The target was the bacterial Immunity MXAN-0049 protein domain-containing protein.

Target sequence: MNFYLIGSLEGFNDLRFPNVEDWQNCMGHAEGLLKQWNPPEMEYIWKKSNRHKHFDLSQFCNPLLTISDKALSILENILIKNGEILDIKSPKGFYFFHCTNIIDALIEKESDIVWLDKERGWVSCINKFVLDKNKIQEQTIFRLPNVNCRYTFYGEEFKNLVLKHHLQGIHFDRYETIIIK

Starting nanobody, numbered sequentially along the chain: EVQLVESGGGVVQPGGSLRLSCAASGFTFSGKLMYWYRQAAGIERELIASIFSDDSTYYVDSVKGRFTISRDNSENTMYLQMNSLRAEDTGLYYCAKRPPNGYSSGLSLEKRYYWGQGTLVTVSS

Co-folded model of the target and the binder:
Amino acid sequence: MNFYLIGSLEGFNDLRFPNVEDWQNCMGHAEGLLKQWNPPEMEYIWKKSNRHKHFDLSQFCNPLLTISDKALSILENILIKNGEILDIKSPKGFYFFHCTNIIDALIEKESDIVWLDKERGWVSCINKFVLDKNKIQEQTIFRLPNVNCRYTFYGEEFKNLVLKHHLQGIHFDRYETIIIK
Amino acid sequence: EVQLVESGGGVVQPGGSLRLSCAASGFTFSGKLMYWYRQAAGIERELIASIFSDDSTYYVDSVKGRFTISRDNSENTMYLQMNSLRAEDTGLYYCAKRPPNGYSSGLSLEKRYYWGQGTLVTVSS
């Protein structure tokens, strides 16, 4: 079994929150955002882009995955088992997926963690993930706790659907090493 | 109040055609992602077609090339044109809409979406 981190590809005009504080307020909500969700008005990063492609998936608003109408129609069943779908007020045709399946799968002693402040538990990044197989062997999409919700892992079923249906906007070739043991 | 009302079902021979309608009210119809689902006896509802906010479309493999989803925003009505019907297309056909703001996995499919009452399609020789 394999799990992947995803990244956004260049060449697409991603959506962003006009106010960074609204994006920051989405972080760290393990129980979910749905109860108090007010669909935001998003903006395209590039005001004029005659060369950008339509994206179906974008990691730009991580921990929210931005998805198109097409991506939602194809991926809904696997996404909804692992979180929530949240509306975007504008532009139309886009939504967020927010993973709420939190699994404490990281074996910290065997992982390569770069700390901002180890005493406070503040992580800068993780270069190597060693994940507990017993905790994730039945999982399809999950998120790690305790790292500002920055790391959502996507399984083989998700990757296969993305590739089969040619969903545009993301890649599975992140630099981080992922070891399942 | 969101209401969806399907019509146009009936009995047809294999190879025949039917056109289903979904009359919508109680929400801003234009620009909404809308669905057609179907349900055979003893089986969960399955997605068959979607119409996107820009009116482009998606079909599952079993109906691609035979079914066409469309809509008329001025009449708040979505359509499903079904051609080359087969016995396995027999079932109850539903139009569906997502709930506002968002949704999660806490409810079954039948409770998560807004649904019509369904319209029965029987393909029988």

All structures and binding outcomes described here were predicted by computation, and none was measured.

The first mutant, R98H/S104N/R112K, altered the binder's CDR3. R98 had formed a salt bridge with target D87 and rested against L72 and Y95, S104 had grazed target L34, I80, G83 and E84, and R112 had lain against target I80. Computed binding went down sharply, and the starting design remained the parent sequence. The mutant could not be placed reliably on the target. A shorter, mostly neutral histidine would probably not sustain the salt bridge, although any of the mutations could have contributed.

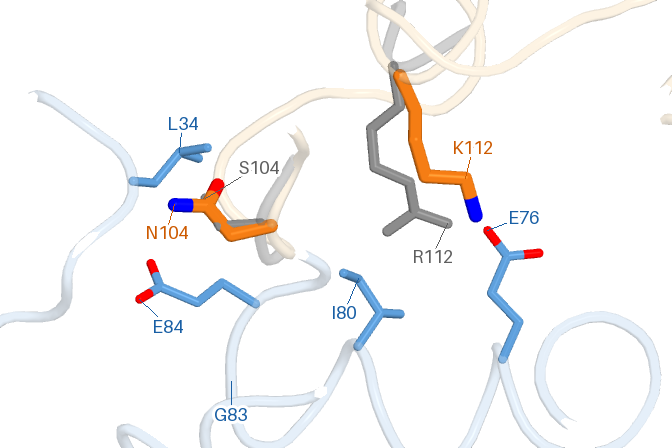
S104N and R112K near target L34, E76, I80, G83 and E84, with old side chains in gray, new ones in orange and target residues in blue. Throughout, dashed lines are the polar contacts of just the one model drawn; a bond that most other predictions lack is treated as absent in the text.

S105P replaced a CDR3 serine that sat against target K81. The modelled interaction got weaker, and the mutation was set aside. The proline contacted target G83 and E84 instead. Proline restricts the backbone, which may have been awkward for the loop with the neighbouring residues it then had.

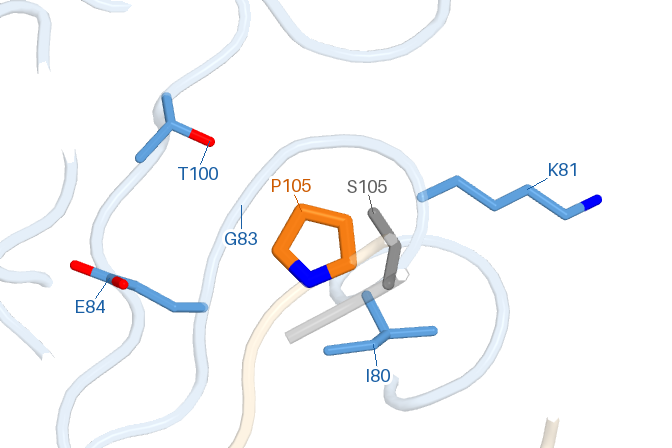
S105P beside target I80, K81, G83 and E84.

F52L/N101G/S105P combined that proline with changes at binder F52, which lay against target D69 and K70, and N101, which touched target P39 and paired backbone to backbone with D87. The combination was predicted to impair binding severely and was discarded. No dependable binding geometry emerged. Glycine may have loosened the paired backbone, and leucine may have covered the helix less well than an aromatic ring, but their effects were not separated.

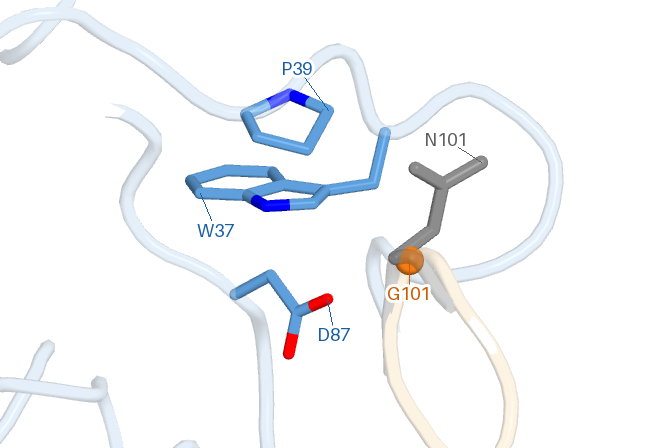
N101G with target W37, P39 and D87.

G102S added a small side chain to a CDR3 glycine that only brushed target L34, I85, L86 and D87. The modelled interface deteriorated greatly, so the glycine stayed. There was no trustworthy complex to inspect. Because G102 lay between binder N101 and Y103, both hydrogen bonded to the target's backbone, the pairing may have required a conformation or a close approach best afforded by glycine.

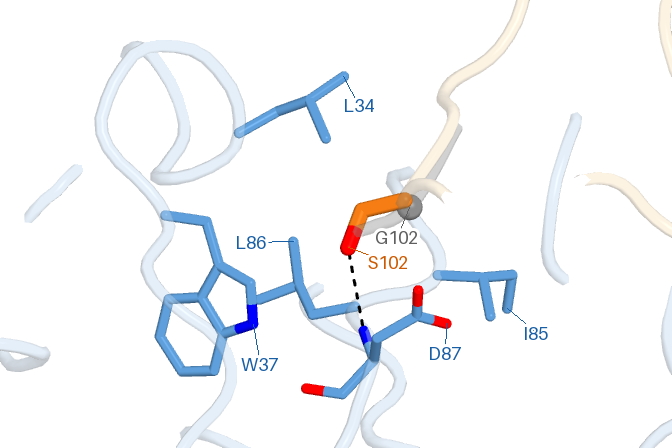
G102S among target L34, W37, I85, L86 and D87.

In K32S/N101Y/G102D, a CDR1 lysine close to the like-charged target K92 was replaced together with the asparagine and glycine that ran alongside target D87. The mutant was predicted to destabilize the complex profoundly and was not retained. Its position on the target was unresolved. Any relief of repulsion was presumably outweighed in CDR3, where even serine at position 102 had been costly and aspartate would bring a negative charge near target D87.

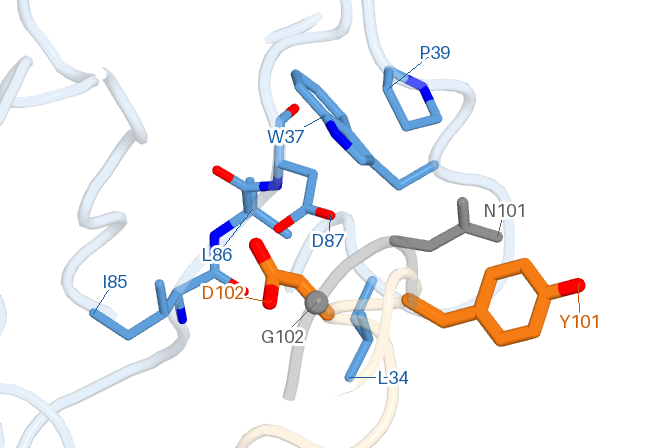
N101Y and G102D, overlaid on the parent's pose, near target L34, P39, I85 and D87.

F52E/S105Y exchanged the CDR2 ring that covered target D69 and K70 for an acid, and enlarged the serine next to target K81. Computed binding fell steeply, leaving the parent sequence unchanged. The prediction gave no credible arrangement of the chains. A carboxylate near target D69 could have replaced packing with repulsion, though the tyrosine may also have been responsible.

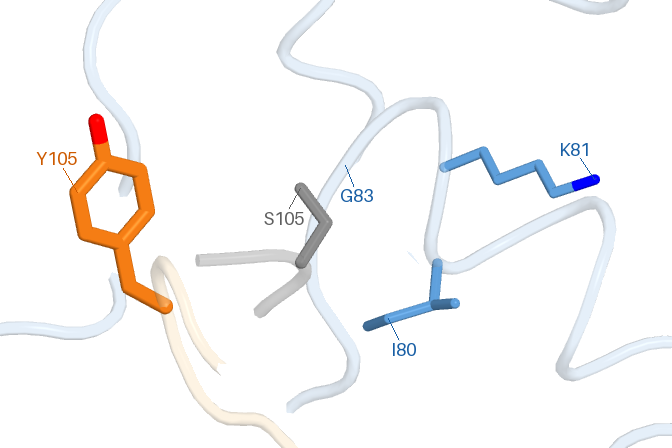
S105Y, overlaid on the parent's pose, with target I80, K81 and G83.

S50L changed a CDR2 serine that was hydrogen bonded to target S73. The modelled interaction became far weaker, and the serine was kept. Although no reliable structure was obtained, leucine's side chain cannot form that bond, and its bulk probably crowded a place where the target helix approached closely.

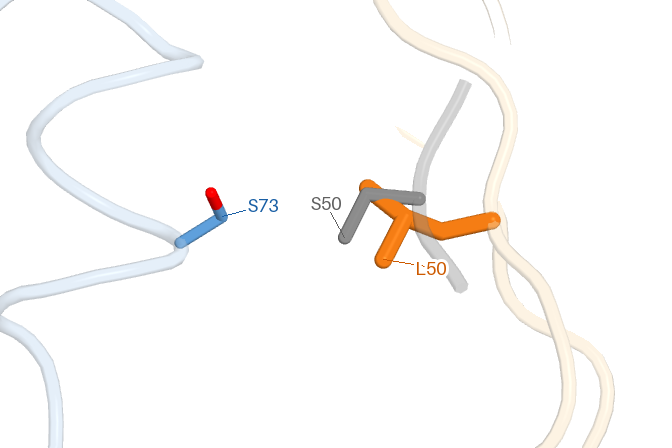
S50L opposite target S73.

Y35E replaced a CDR1 tyrosine that made only glancing contact with target L72, S73 and E76. The modelled interface improved, and Y35E entered the parent sequence. The glutamate formed a hydrogen bond with target S73. Elsewhere, binder F52 gained contact with target S73, binder Y58 reached target H165, and the backbone of binder S30 bonded to target K92. A poorly engaged ring had apparently given way to a useful polar contact, perhaps allowing the binder to settle more closely.

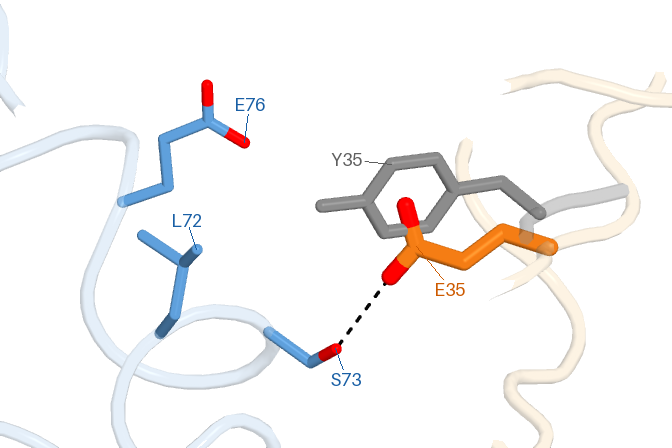
Y35E with target L72, S73 and E76.

F29I/S104G/S105P changed a CDR1 phenylalanine with no persistent target contact, along with the serines that now rested on target E84 and I80, respectively. Computed binding went up, and all three mutations were carried forward. I29 remained uninvolved, G104 only skimmed the target, and P105 lay against target G83. Binder Y113 gained packing against target E76, while the bond from binder S30 disappeared. Since S105P alone had been unfavorable, an adjacent glycine may have given the loop the freedom to accommodate proline, although F29I or the earlier Y35E could also have mattered.

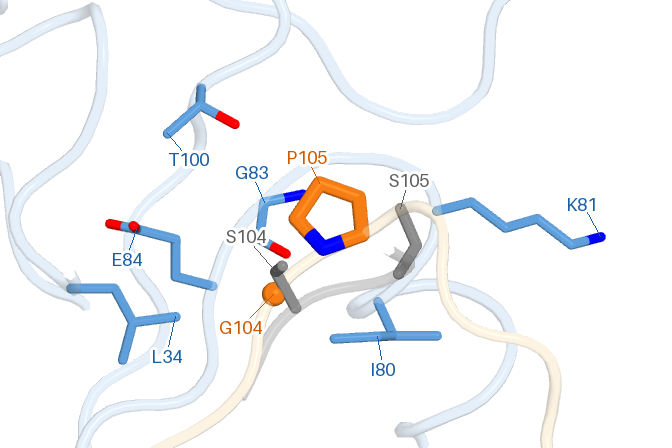
S104G and S105P near target L34, I80, K81, G83 and E84.

E35W put a large aromatic residue in place of the glutamate bonded to target S73. Computed binding was essentially unchanged, and the parent sequence kept E35. Tryptophan preserved the hydrogen bond and added packing against target L72, as did binder L33. Binder R98 switched its salt bridge from target E76 to D87 and met Y95, whereas binder Y113 lost its packing on target E76. These gains and losses seem to have balanced.

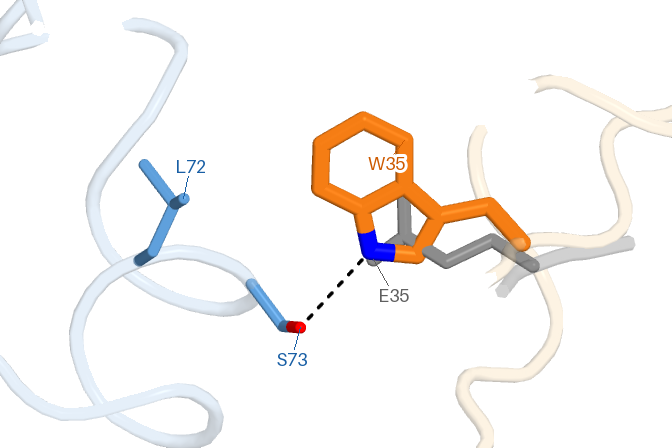
E35W beside target L72 and S73.

E35W/P100E again replaced the glutamate bonded to target S73, this time together with a CDR3 proline at the margin of target D87. The pair was predicted to stabilize the complex and became part of the parent sequence. W35 engaged target L72 and S73 as before, binder R98 again moved to target D87, and binder S53 gained a hydrogen bond to the backbone of target G93, while binder Y58 left target H165. Comparison with E35W alone pointed to P100E as the source of the gain in this background. Its own contacts did not explain this, since E100 sat near the like-charged target D87. Removing the proline may instead have let the loop relax.

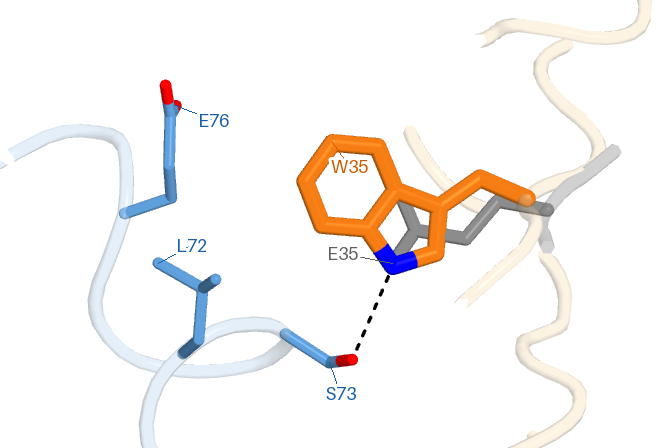
E35W with target L72, S73 and E76.

Y113H altered a CDR3 tyrosine that donated a hydrogen bond to target E76. The modelled interaction stayed about as strong, and the mutation was not adopted. Histidine bonded to the same glutamate, suggesting that a suitable donor mattered more here than the particular ring.

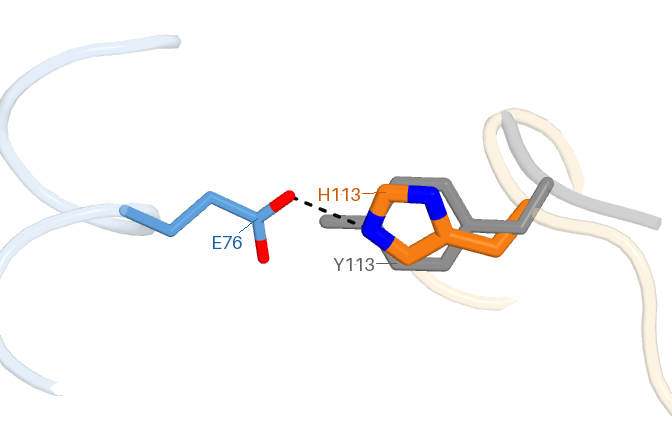
Y113H opposite target E76.

R112E reversed the charge of a CDR3 arginine that by now formed a salt bridge with target E76 as well as lying against I80. It was predicted to impair binding greatly, and arginine was retained. E112 held no lasting contact with the target. Binder W35 and S50 acquired hydrogen bonds to target E76, but binder L33 lost its packing against target D69, L72 and Y95. Turning attraction to target E76 into repulsion probably displaced the binder, with consequences well beyond the mutated site.

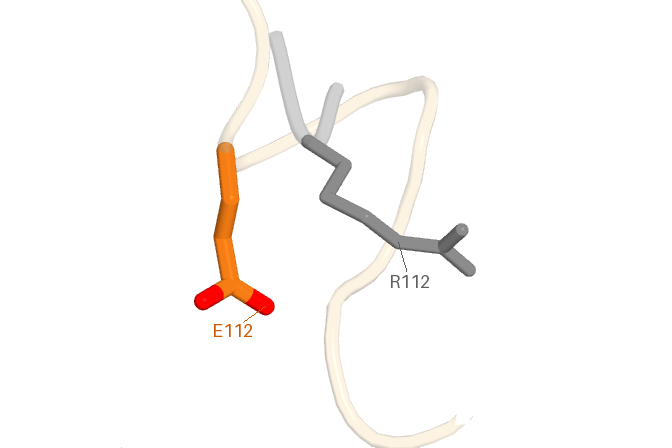
R112E, with the parent binder overlaid on the mutant's pose and no target residue near enough to be drawn.

S53H/G102Y/P105Y enlarged the serine bonded to target D69 and G93, the glycine skirting target I85 to D87, and the proline on target G83. The modelled interface deteriorated markedly, and the mutant was dropped. H53 still bonded to target D69 but no longer to G93, and Y105 made only faint contact with target I80 and K81. Y102 formed the interactions with target E76, I80 and I85 that binder Y103 had made, while binder N101 lost its contact with target P39 and its backbone pairing with D87. This suggested that the loop had slipped by a residue, consistent with a need for glycine at 102, although the mutations were not tested individually.

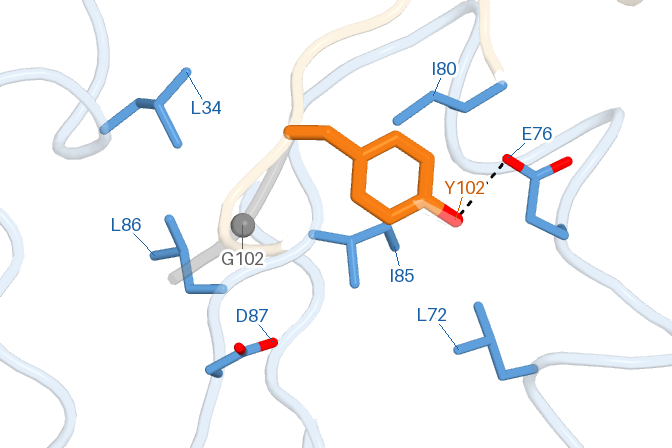
G102Y among target L34, E76, I80, I85 and D87.

G31D introduced an acid at a CDR1 glycine that lightly touched target K92. Computed binding held roughly level, so the parent sequence stood. The aspartate rested against that lysine without forming a salt bridge, and the contact may have been too exposed to solvent to add much.

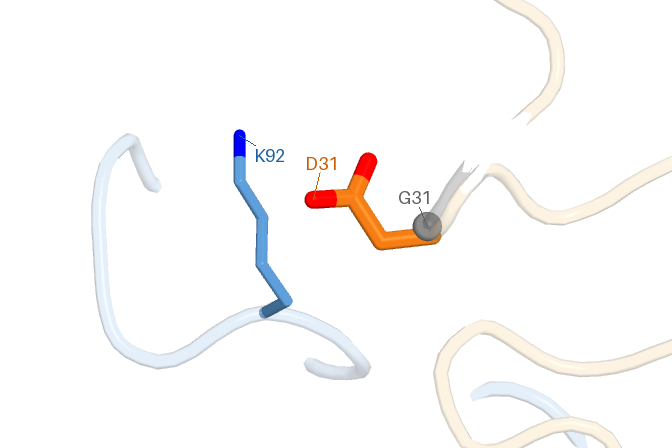
G31D next to target K92.

L33Y/Y58T changed the CDR1 leucine nestled among target D69, L72 and Y95 and the CDR2 tyrosine lying on target I74. The modelled interaction got much weaker, and neither mutation was kept. Y33 contacted target D69, L72 and S73 but not Y95, and T58 made no sustained contact. Binder W35 lost its hold on target L72 and S73, and a new salt bridge from binder D54 to target K70 did not compensate. The larger residue at 33 may have displaced the tryptophan while the smaller one at 58 left target I74 uncovered, and either could account for the decline.

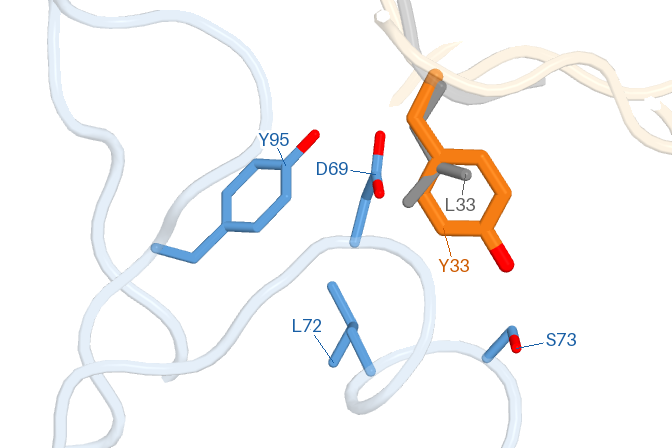
L33Y with target D69, L72, S73 and Y95.

The best design overall was the one produced by E35W/P100E. It differed from the starting nanobody by F29I/Y35W/P100E/S104G/S105P, had a confidently modelled interface and was predicted to bind far better.

Final sequence: EVQLVESGGGVVQPGGSLRLSCAASGFTISGKLMWWYRQAAGIERELIASIFSDDSTYYVDSVKGRFTISRDNSENTMYLQMNSLRAEDTGLYYCAKRPENGYGPGLSLEKRYYWGQGTLVTVSS

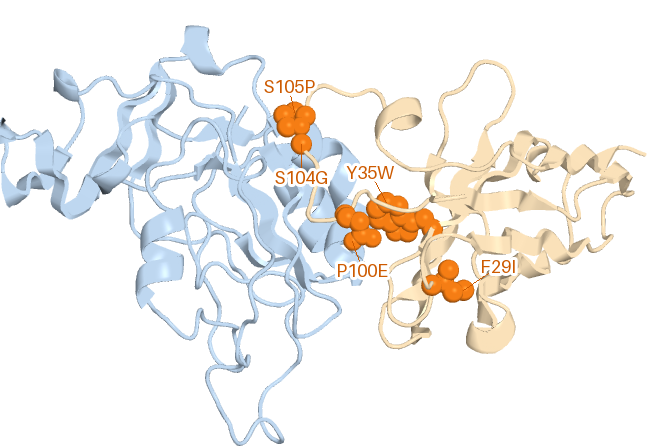
The whole final complex, with the target in pale blue, the binder in pale orange and side chains that differ from the start as orange spheres.

Taken together, the predictions favored a binder that fitted closely against the target helix bearing D69, L72, S73 and E76. On the binder, this meant a moderately sized hydrophobic residue at 33, small hydrogen-bonding serines at 50 and 53, and aromatic rings at 52 and 58, although of these only position 50 was mutated alone. Position 35 was best served by a side chain able to bond to target S73, as both glutamate and tryptophan did.

In CDR3, the predictions favored keeping N101, G102 and Y103 aligned with the backbone of target I85 to D87. Arginines at binder positions 98 and 112 met target D87 and E76, with the clearer evidence for 112, and either tyrosine or histidine at 113 supplied a donor to target E76. Glutamate at 100 was favored alongside W35, and proline at 105 only in a design that also carried I29 and G104. The changes to avoid were a side chain at 102, hydrophobic bulk at 50 and a negative charge at 112, each of which alone sharply lowered computed binding.